# Shaping an antibody Fv against thioredoxin

The target is thioredoxin from Drosophila navojoa.

Target sequence: MVYTVTDTNDFKTQLTNAGDKLVVVDFFATWCGPCKMIAPKLEELAQQYSEKIVVIKVDVDECEDIAMEYNVSSMPTFLFIKNSAKLEEFAGANATKLAETIQKLI

Starting heavy and light chains, each numbered sequentially: VH: EVQLVESGGGLVRPGRSLRLSCTVSGFTFSKSLMSWVRQAPGKGLEWISFIRSKKLIDTKEYAASVKGRFTISRDDSKNIAYLQMNSLKTEDTAVYYCTRSYYNDATGKAYLFMDVWGQGTTVTVSS VL: DIQMTQSPSSLSASVGDRVTITCRTSQDIYKFLAWYQQKPGKAPKLLIFDASKLHTGVPSRFSGSGSGTVFTLTISSLQPEDFAAYYCQQTFKVRSTFGQGTRLEIK

The two are predicted to dock like this:
Amino acid sequence: MVYTVTDTNDFKTQLTNAGDKLVVVDFFATWCGPCKMIAPKLEELAQQYSEKIVVIKVDVDECEDIAMEYNVSSMPTFLFIKNSAKLEEFAGANATKLAETIQKLI
Amino acid sequence: EVQLVESGGGLVRPGRSLRLSCTVSGFTFSKSLMSWVRQAPGKGLEWISFIRSKKLIDTKEYAASVKGRFTISRDDSKNIAYLQMNSLKTEDTAVYYCTRSYYNDATGKAYLFMDVWGQGTTVTVSS
Amino acid sequence: DIQMTQSPSSLSASVGDRVTITCRTSQDIYKFLAWYQQKPGKAPKLLIFDASKLHTGVPSRFSGSGSGTVFTLTISSLQPEDFAAYYCQQTFKVRSTFGQGTRLEIK
Repeated sequence: MVYTVTDTNDFKTQLTNAGDKLVVVDFFATWCGPCKMIAPKLEELAQQYSEKIVVIKVDVDECEDIAMEYNVSSMPTFLFIKNSAKLEEFAGANATKLAETIQKLI
Repeated sequence: EVQLVESGGGLVRPGRSLRLSCTVSGFTFSKSLMSWVRQAPGKGLEWISFIRSKKLIDTKEYAASVKGRFTISRDDSKNIAYLQMNSLKTEDTAVYYCTRSYYNDATGKAYLFMDVWGQGTTVTVSS
Repeated sequence: DIQMTQSPSSLSASVGDRVTITCRTSQDIYKFLAWYQQKPGKAPKLLIFDASKLHTGVPSRFSGSGSGTVFTLTISSLQPEDFAAYYCQQTFKVRSTFGQGTRLEIK
């Protein structure tokens, strides 16, 4: 349901394999309290919209090159991509905003 | 055995600079989150700076009391963390501890609580 | 930043007493709280993490409880070596904060 990428090549493969689905990217760190607290909501949304979205996670400590490419400076940061093009992004563990943004962009 | 050894403290006049070093051994430094915590004489603990592992980019944070004056850095090839302290003030007088945040090798998870502390180095800023 | 307030600021107790120290936070930090002991002239030492988990080597007379905004450290039977300052730390956000400390004096 929610997939943690292993490296940059894997990240690019996930974007390609998503097809026309909305890709929701969660940039996180294992030490990040707010990241831990929003993770259950992200799992819930991944299940709720499973036919329309792909949810992937990027550990900024393991995948620094991806985090740098997207200028991630705080965690969590959510990135919304469709057809390999960035649509929106925001930082912070705002579950309401996360759900509303998904609904808007699918 | 995990060890953190601070050095570089001393007596300096206000407005001057000092660089502290924290030499680490006994663990994989490149995976570690490092902080500096200070304690003014007779006072409590004050977190002042944080740096996560440096592979391609740094993530650094500073307490408001030192932001713009202090710079945290690390050299993973030498197992050293640094604190560059510029524009020192008398209120910067303290014992400075470097600390390691816990990392669980088995799970690959990092934490923010500090399981290892150095013995501290004393910085005295007075005229 | 998340403000941390400890109570009491100091207390005196006898060997064998049960001692409780409280830490209150300005916002919900869930279970992400640590407790440290610091003896005079020494570096702090981790006692408890994630509110209630005992760090390796810490005597079982130490315990932690709480979640949300109120947390306690309890020493069930005070020993002479427990004379120290005690600090709570929120470990929820990187911009970490400590309580102001509690000085425990042994009579």

All structures and outcomes here come from computation, not from binding measurements.

## 1. Heavy F50L and L56Y

Together, heavy F50L and L56Y are predicted to destabilize the complex severely. In the starting design, these CDR-H2 residues play different roles: F50 has no steady contact, while L56 rests against the target's helical E64 and M68. Tyrosine may be too bulky there, but the variant has no reliable pose to confirm this.

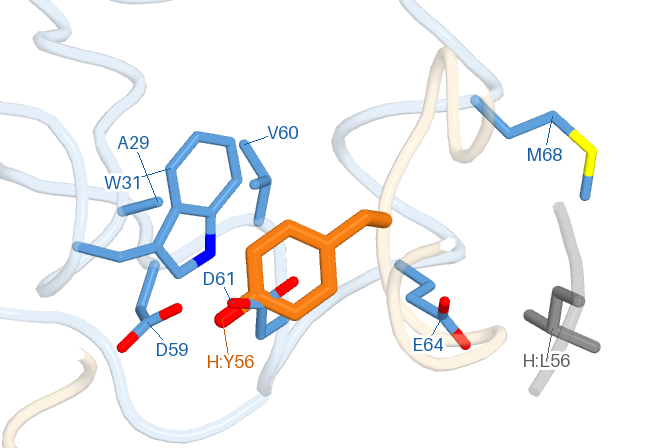
Heavy L56Y overlaid on the earlier pose near target E64 and M68, with the old side chain gray, the new one orange and target residues blue. These views use one predicted model apiece and draw its polar contacts as dashes; the discussion ignores those that don't recur across predictions.

## 2. Heavy D105E and A110W, light V94L

A large destabilization is predicted for heavy D105E and A110W with light V94L. In CDR-H3, D105 has no steady contact, but A110 makes backbone hydrogen bonds to target T30 and W31. Both A110 and light V94 pack against W31. Enlarging both might crowd it, though no dependable pose emerges.

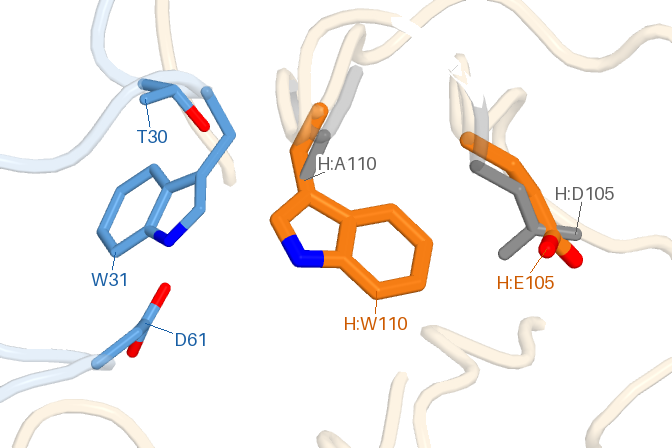
Heavy A110W and D105E with target T30, W31 and D61.

## 3. Heavy I57G, light F32D

Pairing heavy I57G with light F32D is predicted to destabilize the complex greatly. Heavy I57 covers target M68, and light F32 in CDR-L1 lies against target K36 and M37. Both replacements remove nonpolar surface, which plausibly explains why the variant finds no settled position.

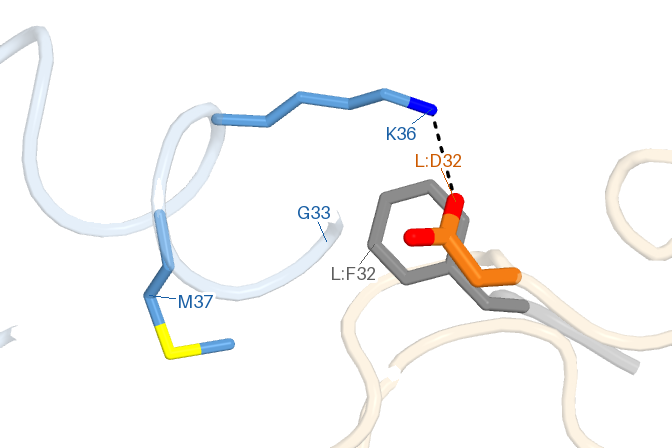
Light F32D beside target G33, K36 and M37.

## 4. Heavy R52I, light F32D and F92Y

Heavy R52I, light F32D and light F92Y bring a sharp predicted destabilization. Isoleucine cannot reproduce the salt bridge from heavy R52 to target D61. Light F92 in CDR-L3 covers target G33, P34 and M37, a nonpolar patch with little to offer a tyrosine hydroxyl. Without a trustworthy pose, these effects cannot be separated from losing the light F32 ring.

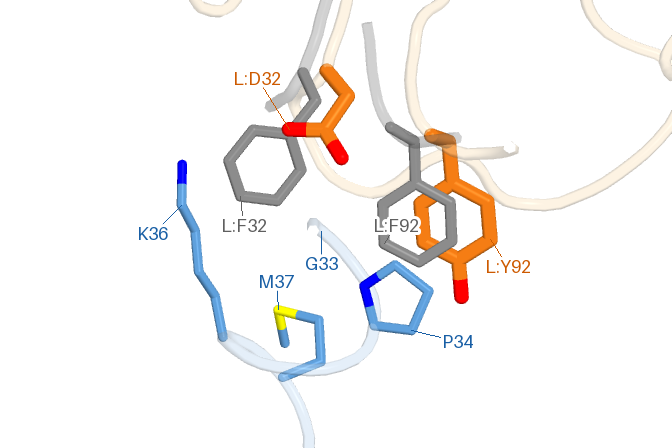
Light F92Y and F32D overlaid on the earlier pose near target G33, P34, K36 and M37.

## 5. Heavy K55S, I57Q and G108K

The variant carrying heavy K55S, I57Q and G108K is predicted to destabilize the complex markedly. K55 makes a backbone hydrogen bond to target E64, and G108 only grazes target T30. Serine removes a positive charge near acidic residues, and glutamine puts a polar group where I57 meets target M68. Either could matter, but the pose is uncertain.

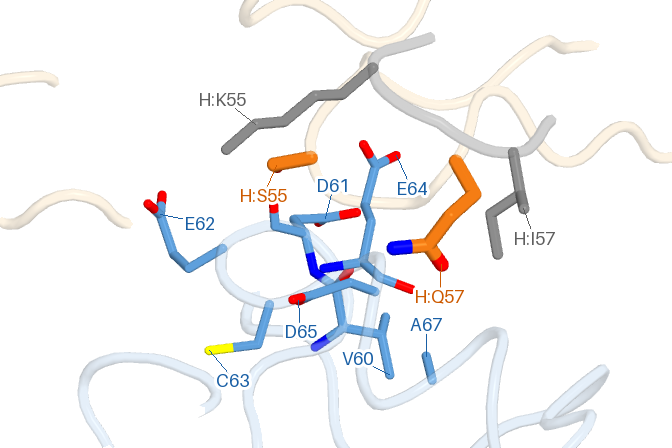
Heavy I57Q and K55S overlaid on the earlier pose near target D61, E64 and D65.

## 6. Heavy K31F, K55T and I57L

Predictions show strong destabilization for heavy K31F, K55T and I57L, again without a reliable pose. Phenylalanine cannot keep the salt bridge from K31 in CDR-H1 to target E62. Although leucine preserves the nonpolar character of position 57, losing two lysines may weaken attraction to this acidic surface.

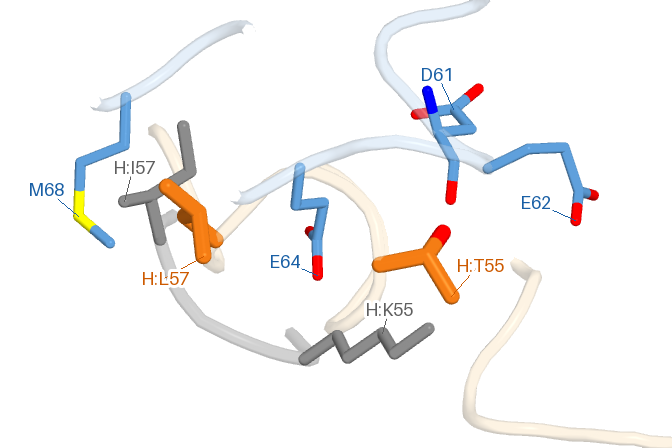
Heavy K55T and I57L overlaid on the earlier pose near target E64 and M68.

## 7. Heavy S53N and K55A

Heavy S53N with K55A is predicted to destabilize the complex substantially, so the starting design remains the current lead. S53 has no steady contact, and alanine could in principle retain the backbone bond from K55 to target E64. Lost charge or an altered loop shape may be responsible, but no clear pose is available to decide.

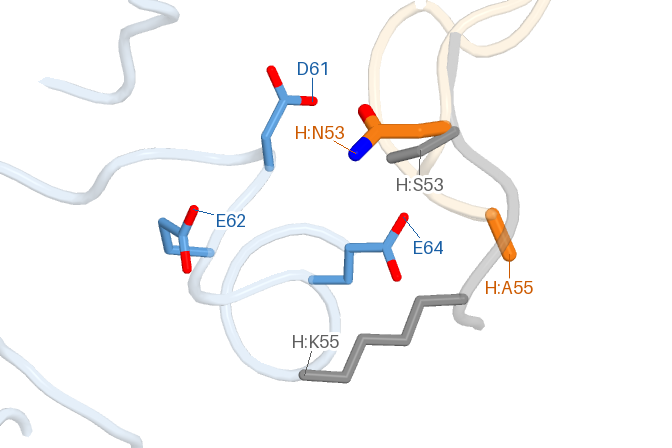
Heavy K55A and S53N overlaid on the earlier pose near target D61, E62 and E64.

## 8. Heavy G108K, K109E and A110W

Heavy G108K, K109E and A110W are predicted to stabilize the complex, and this variant becomes the current lead. K108 still grazes target T30, E109 packs against it, and W110 keeps the backbone bonds to target T30 and W31. Heavy S53 gains a hydrogen bond to target E64, while packing by heavy I57 and light K93 is lost.

Tryptophan may offer target W31 a broader surface, but no replacement can be credited alone. A110W and G108K also appeared in variants 2 and 5, so their companions evidently matter.

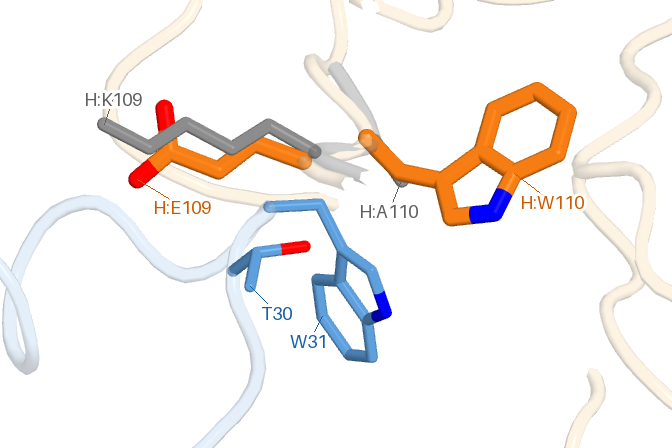
Heavy A110W and K109E beside target T30 and W31.

## 9. Heavy L33I and K55R, light Y30L

Further stabilization is predicted from heavy L33I and K55R with light Y30L, and all three carry forward. Light L30 reaches target K36 as well as M37, where tyrosine packed. Heavy I33 touches target W31 less than leucine did, and heavy R55 stays positive while only brushing target E64.

Heavy E109 gains a salt bridge to target K36, and light D28 meets M37. These gains may outweigh the lost links from heavy K31 and S53 to target E62 and E64.

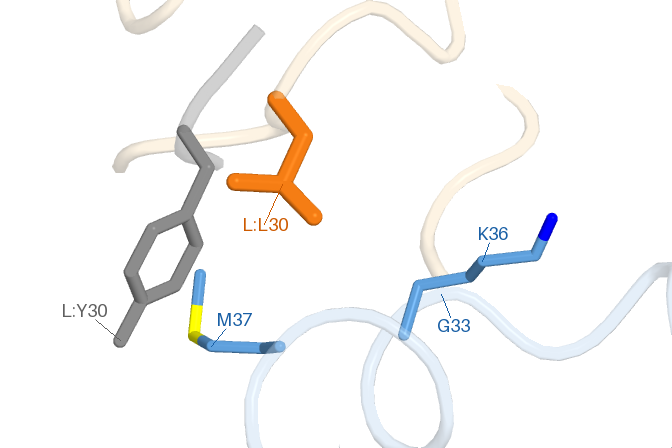
Light Y30L beside target G33, K36 and M37.

## 10. Heavy L56G, light F32W and F92M

Against the current lead, heavy L56G with light F32W and F92M is predicted to destabilize the complex severely. Glycine gives up packing on target M68. Light W32 barely reaches target G33, whereas phenylalanine covered C32, G33 and K36. Light M92 loses the backbone bond to G33 and only skims P34. Loosening both sides of the interface probably explains the decline.

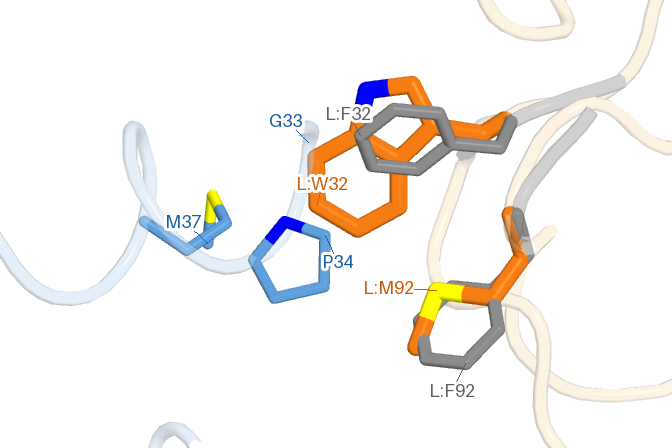
Light F92M and F32W near target G33, P34 and M37, with the old binder overlaid on the new pose.

## 11. Light F32Y and F92M

Light F32Y and F92M together give a large predicted destabilization. Y32 retains only target K36. M92 keeps the backbone bond to target G33 and packs on G33 and M37, but loses P34. Despite new heavy-chain contacts with target W31 and E64, the result suggests that the phenylalanine pair fits this helix better.

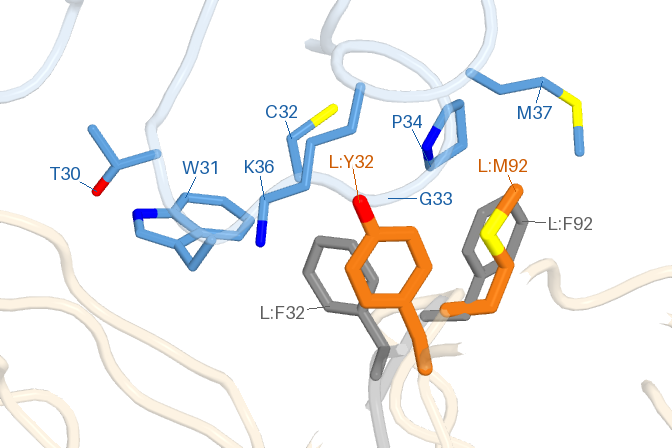
Light F92M and F32Y near target G33, P34, K36 and M37.

## 12. Heavy R52H and R55K, light F92W

Combining heavy R52H and R55K with light F92W is predicted to destabilize the complex greatly. Heavy H52 packs on target W31 but trades the D61 salt bridge for a hydrogen bond. Heavy K55, like arginine, hardly touches target E64. Light W92 covers the same residues as phenylalanine but loses the backbone bond to target G33. The weaker polar anchoring is a likely cause.

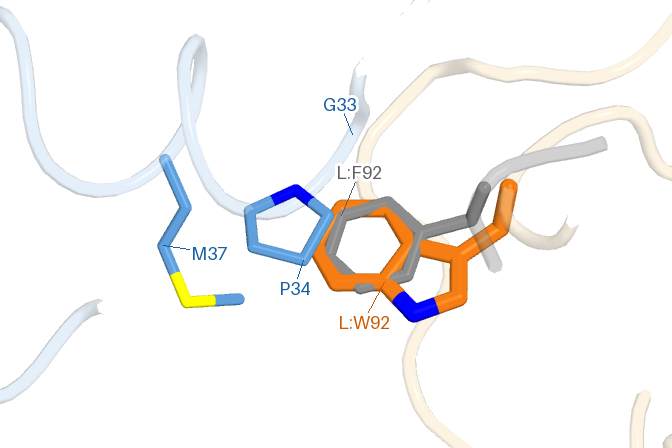
Light F92W beside target G33, P34 and M37.

## 13. Heavy I33T and I57Y, light F32S

A steep predicted destabilization follows heavy I33T and I57Y with light F32S. The two isoleucines only graze target W31 and M68, whereas light F32 packs on target C32, G33 and K36. Removing that ring may cost most, although the unresolved pose leaves this open.

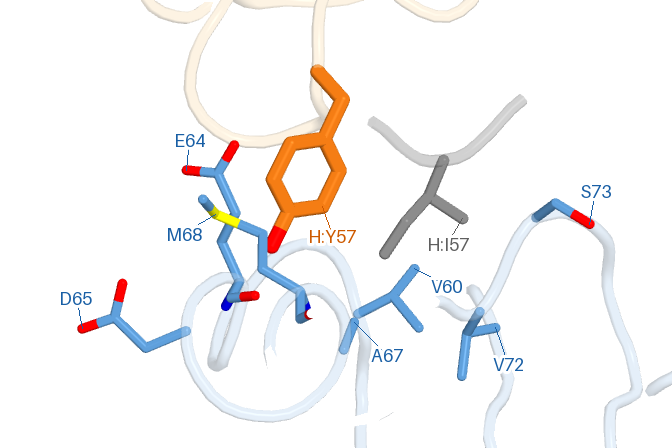
Heavy I57Y overlaid on the earlier pose near target E64, A67 and M68.

## 14. Heavy I57G, D58G and W110F

Heavy I57G, D58G and W110F are predicted to destabilize the complex. The glycines lose faint contacts with target M68 and S73 and may make CDR-H2 more flexible. F110 still packs on target W31 and D61 and bonds to T30, but its backbone bond to W31 disappears. Either effect could contribute.

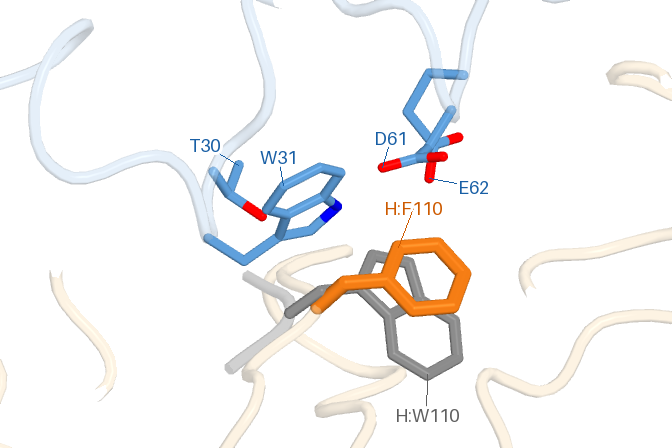
Heavy W110F beside target T30, W31 and D61.

## 15. Light L30P and K93E

With light L30P and K93E, the complex is predicted to be stabilized, making this the current lead. P30 keeps target M37 but releases K36, and position 93 has no steady contact before or after. The pose shifts: heavy I33 and F50 now pack on target W31, and heavy L56 makes a backbone bond to target E64. The salt bridge from heavy E109 to target K36 is lost. Proline may stiffen CDR-L1, but the local contacts alone do not explain the gain.

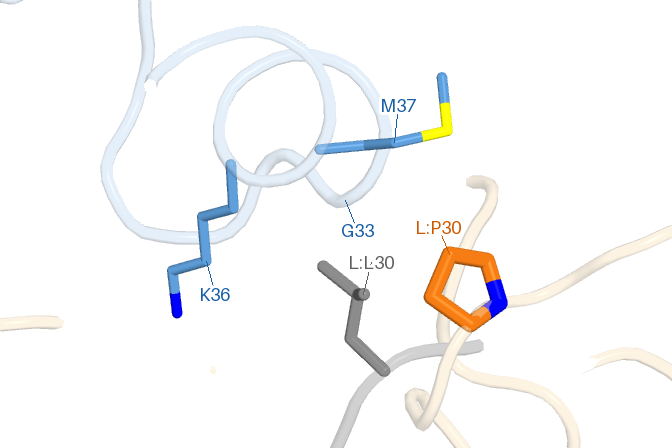
Light L30P beside target G33, K36 and M37.

## 16. Light P30L, F32D and V94L

Destabilization is predicted for light P30L, F32D and V94L. L30 regains target K36, L94 still meets target W31, and D32 exchanges packing on target G33 and K36 for a salt bridge to K36. The pose moves, and heavy I33 and F50 lose their packing on W31. The new charge pair apparently cannot offset the lost packing.

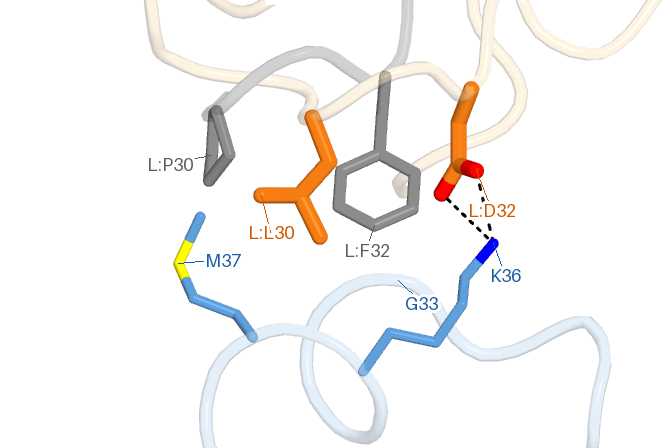
Light P30L and F32D beside target G33, K36 and M37.

## 17. Heavy R55A and M114L, light P30L

Heavy R55A and M114L with light P30L are predicted to destabilize the complex. In the current lead, heavy R55 makes a backbone bond to target E64 and a salt bridge to D65, and alanine keeps neither. Heavy position 114 stays off the interface. Light L30 again reaches target K36 as the pose shifts and heavy I33 and F50 release target W31. Both the lost charge and the shift may contribute.

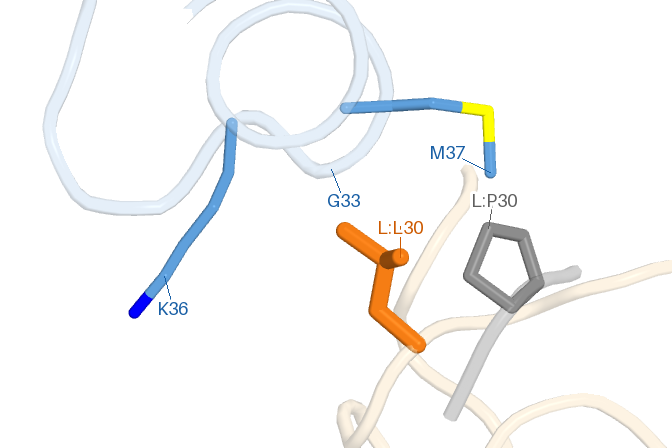
Light P30L beside target G33, K36 and M37.

## What this target favors

The best design is variant 15, predicted to form a much more stable complex than the starting design, with moderate confidence in its interface. It carries heavy L33I, K55R, G108K, K109E and A110W, plus light Y30P and K93E.

Final sequences: VH: EVQLVESGGGLVRPGRSLRLSCTVSGFTFSKSIMSWVRQAPGKGLEWISFIRSKRLIDTKEYAASVKGRFTISRDDSKNIAYLQMNSLKTEDTAVYYCTRSYYNDATKEWYLFMDVWGQGTTVTVSS VL: DIQMTQSPSSLSASVGDRVTITCRTSQDIPKFLAWYQQKPGKAPKLLIFDASKLHTGVPSRFSGSGSGTVFTLTISSLQPEDFAAYYCQQTFEVRSTFGQGTRLEIK

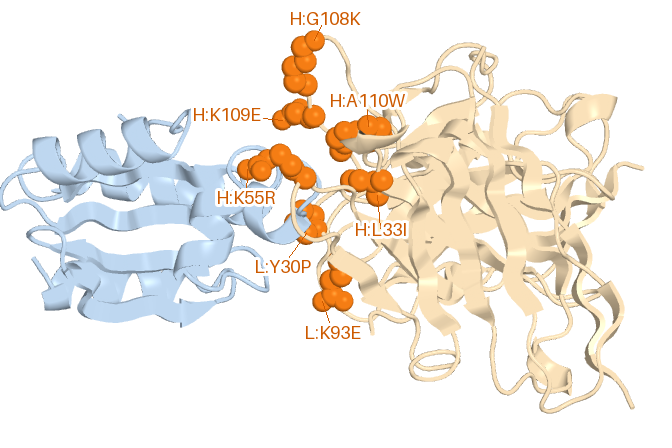
The final complex, with the target pale blue, the binder pale orange and side chains that differ from the start as orange spheres.

The predictions favor nonpolar enclosure of target W31 by heavy I33, F50, W110 and L112 and light V94, with the heavy W110 backbone bonded to target T30 and W31. On the helix spanning target G33 to M37, they favor phenylalanines at light 32 and 92, the latter bonded through its backbone to G33, and a compact proline at light 30 against M37.

The target's acidic patch appears to want positive side chains, with heavy R52 facing D61 and heavy R55 facing D65, while heavy L56 covers E64 and M68.

The predictions argue against removing those positive charges, replacing either light-chain phenylalanine, putting glycines into CDR-H2, or trading packing around W31 for contacts with target K36. Because every variant combines replacements, these preferences are inferences from groups of changes.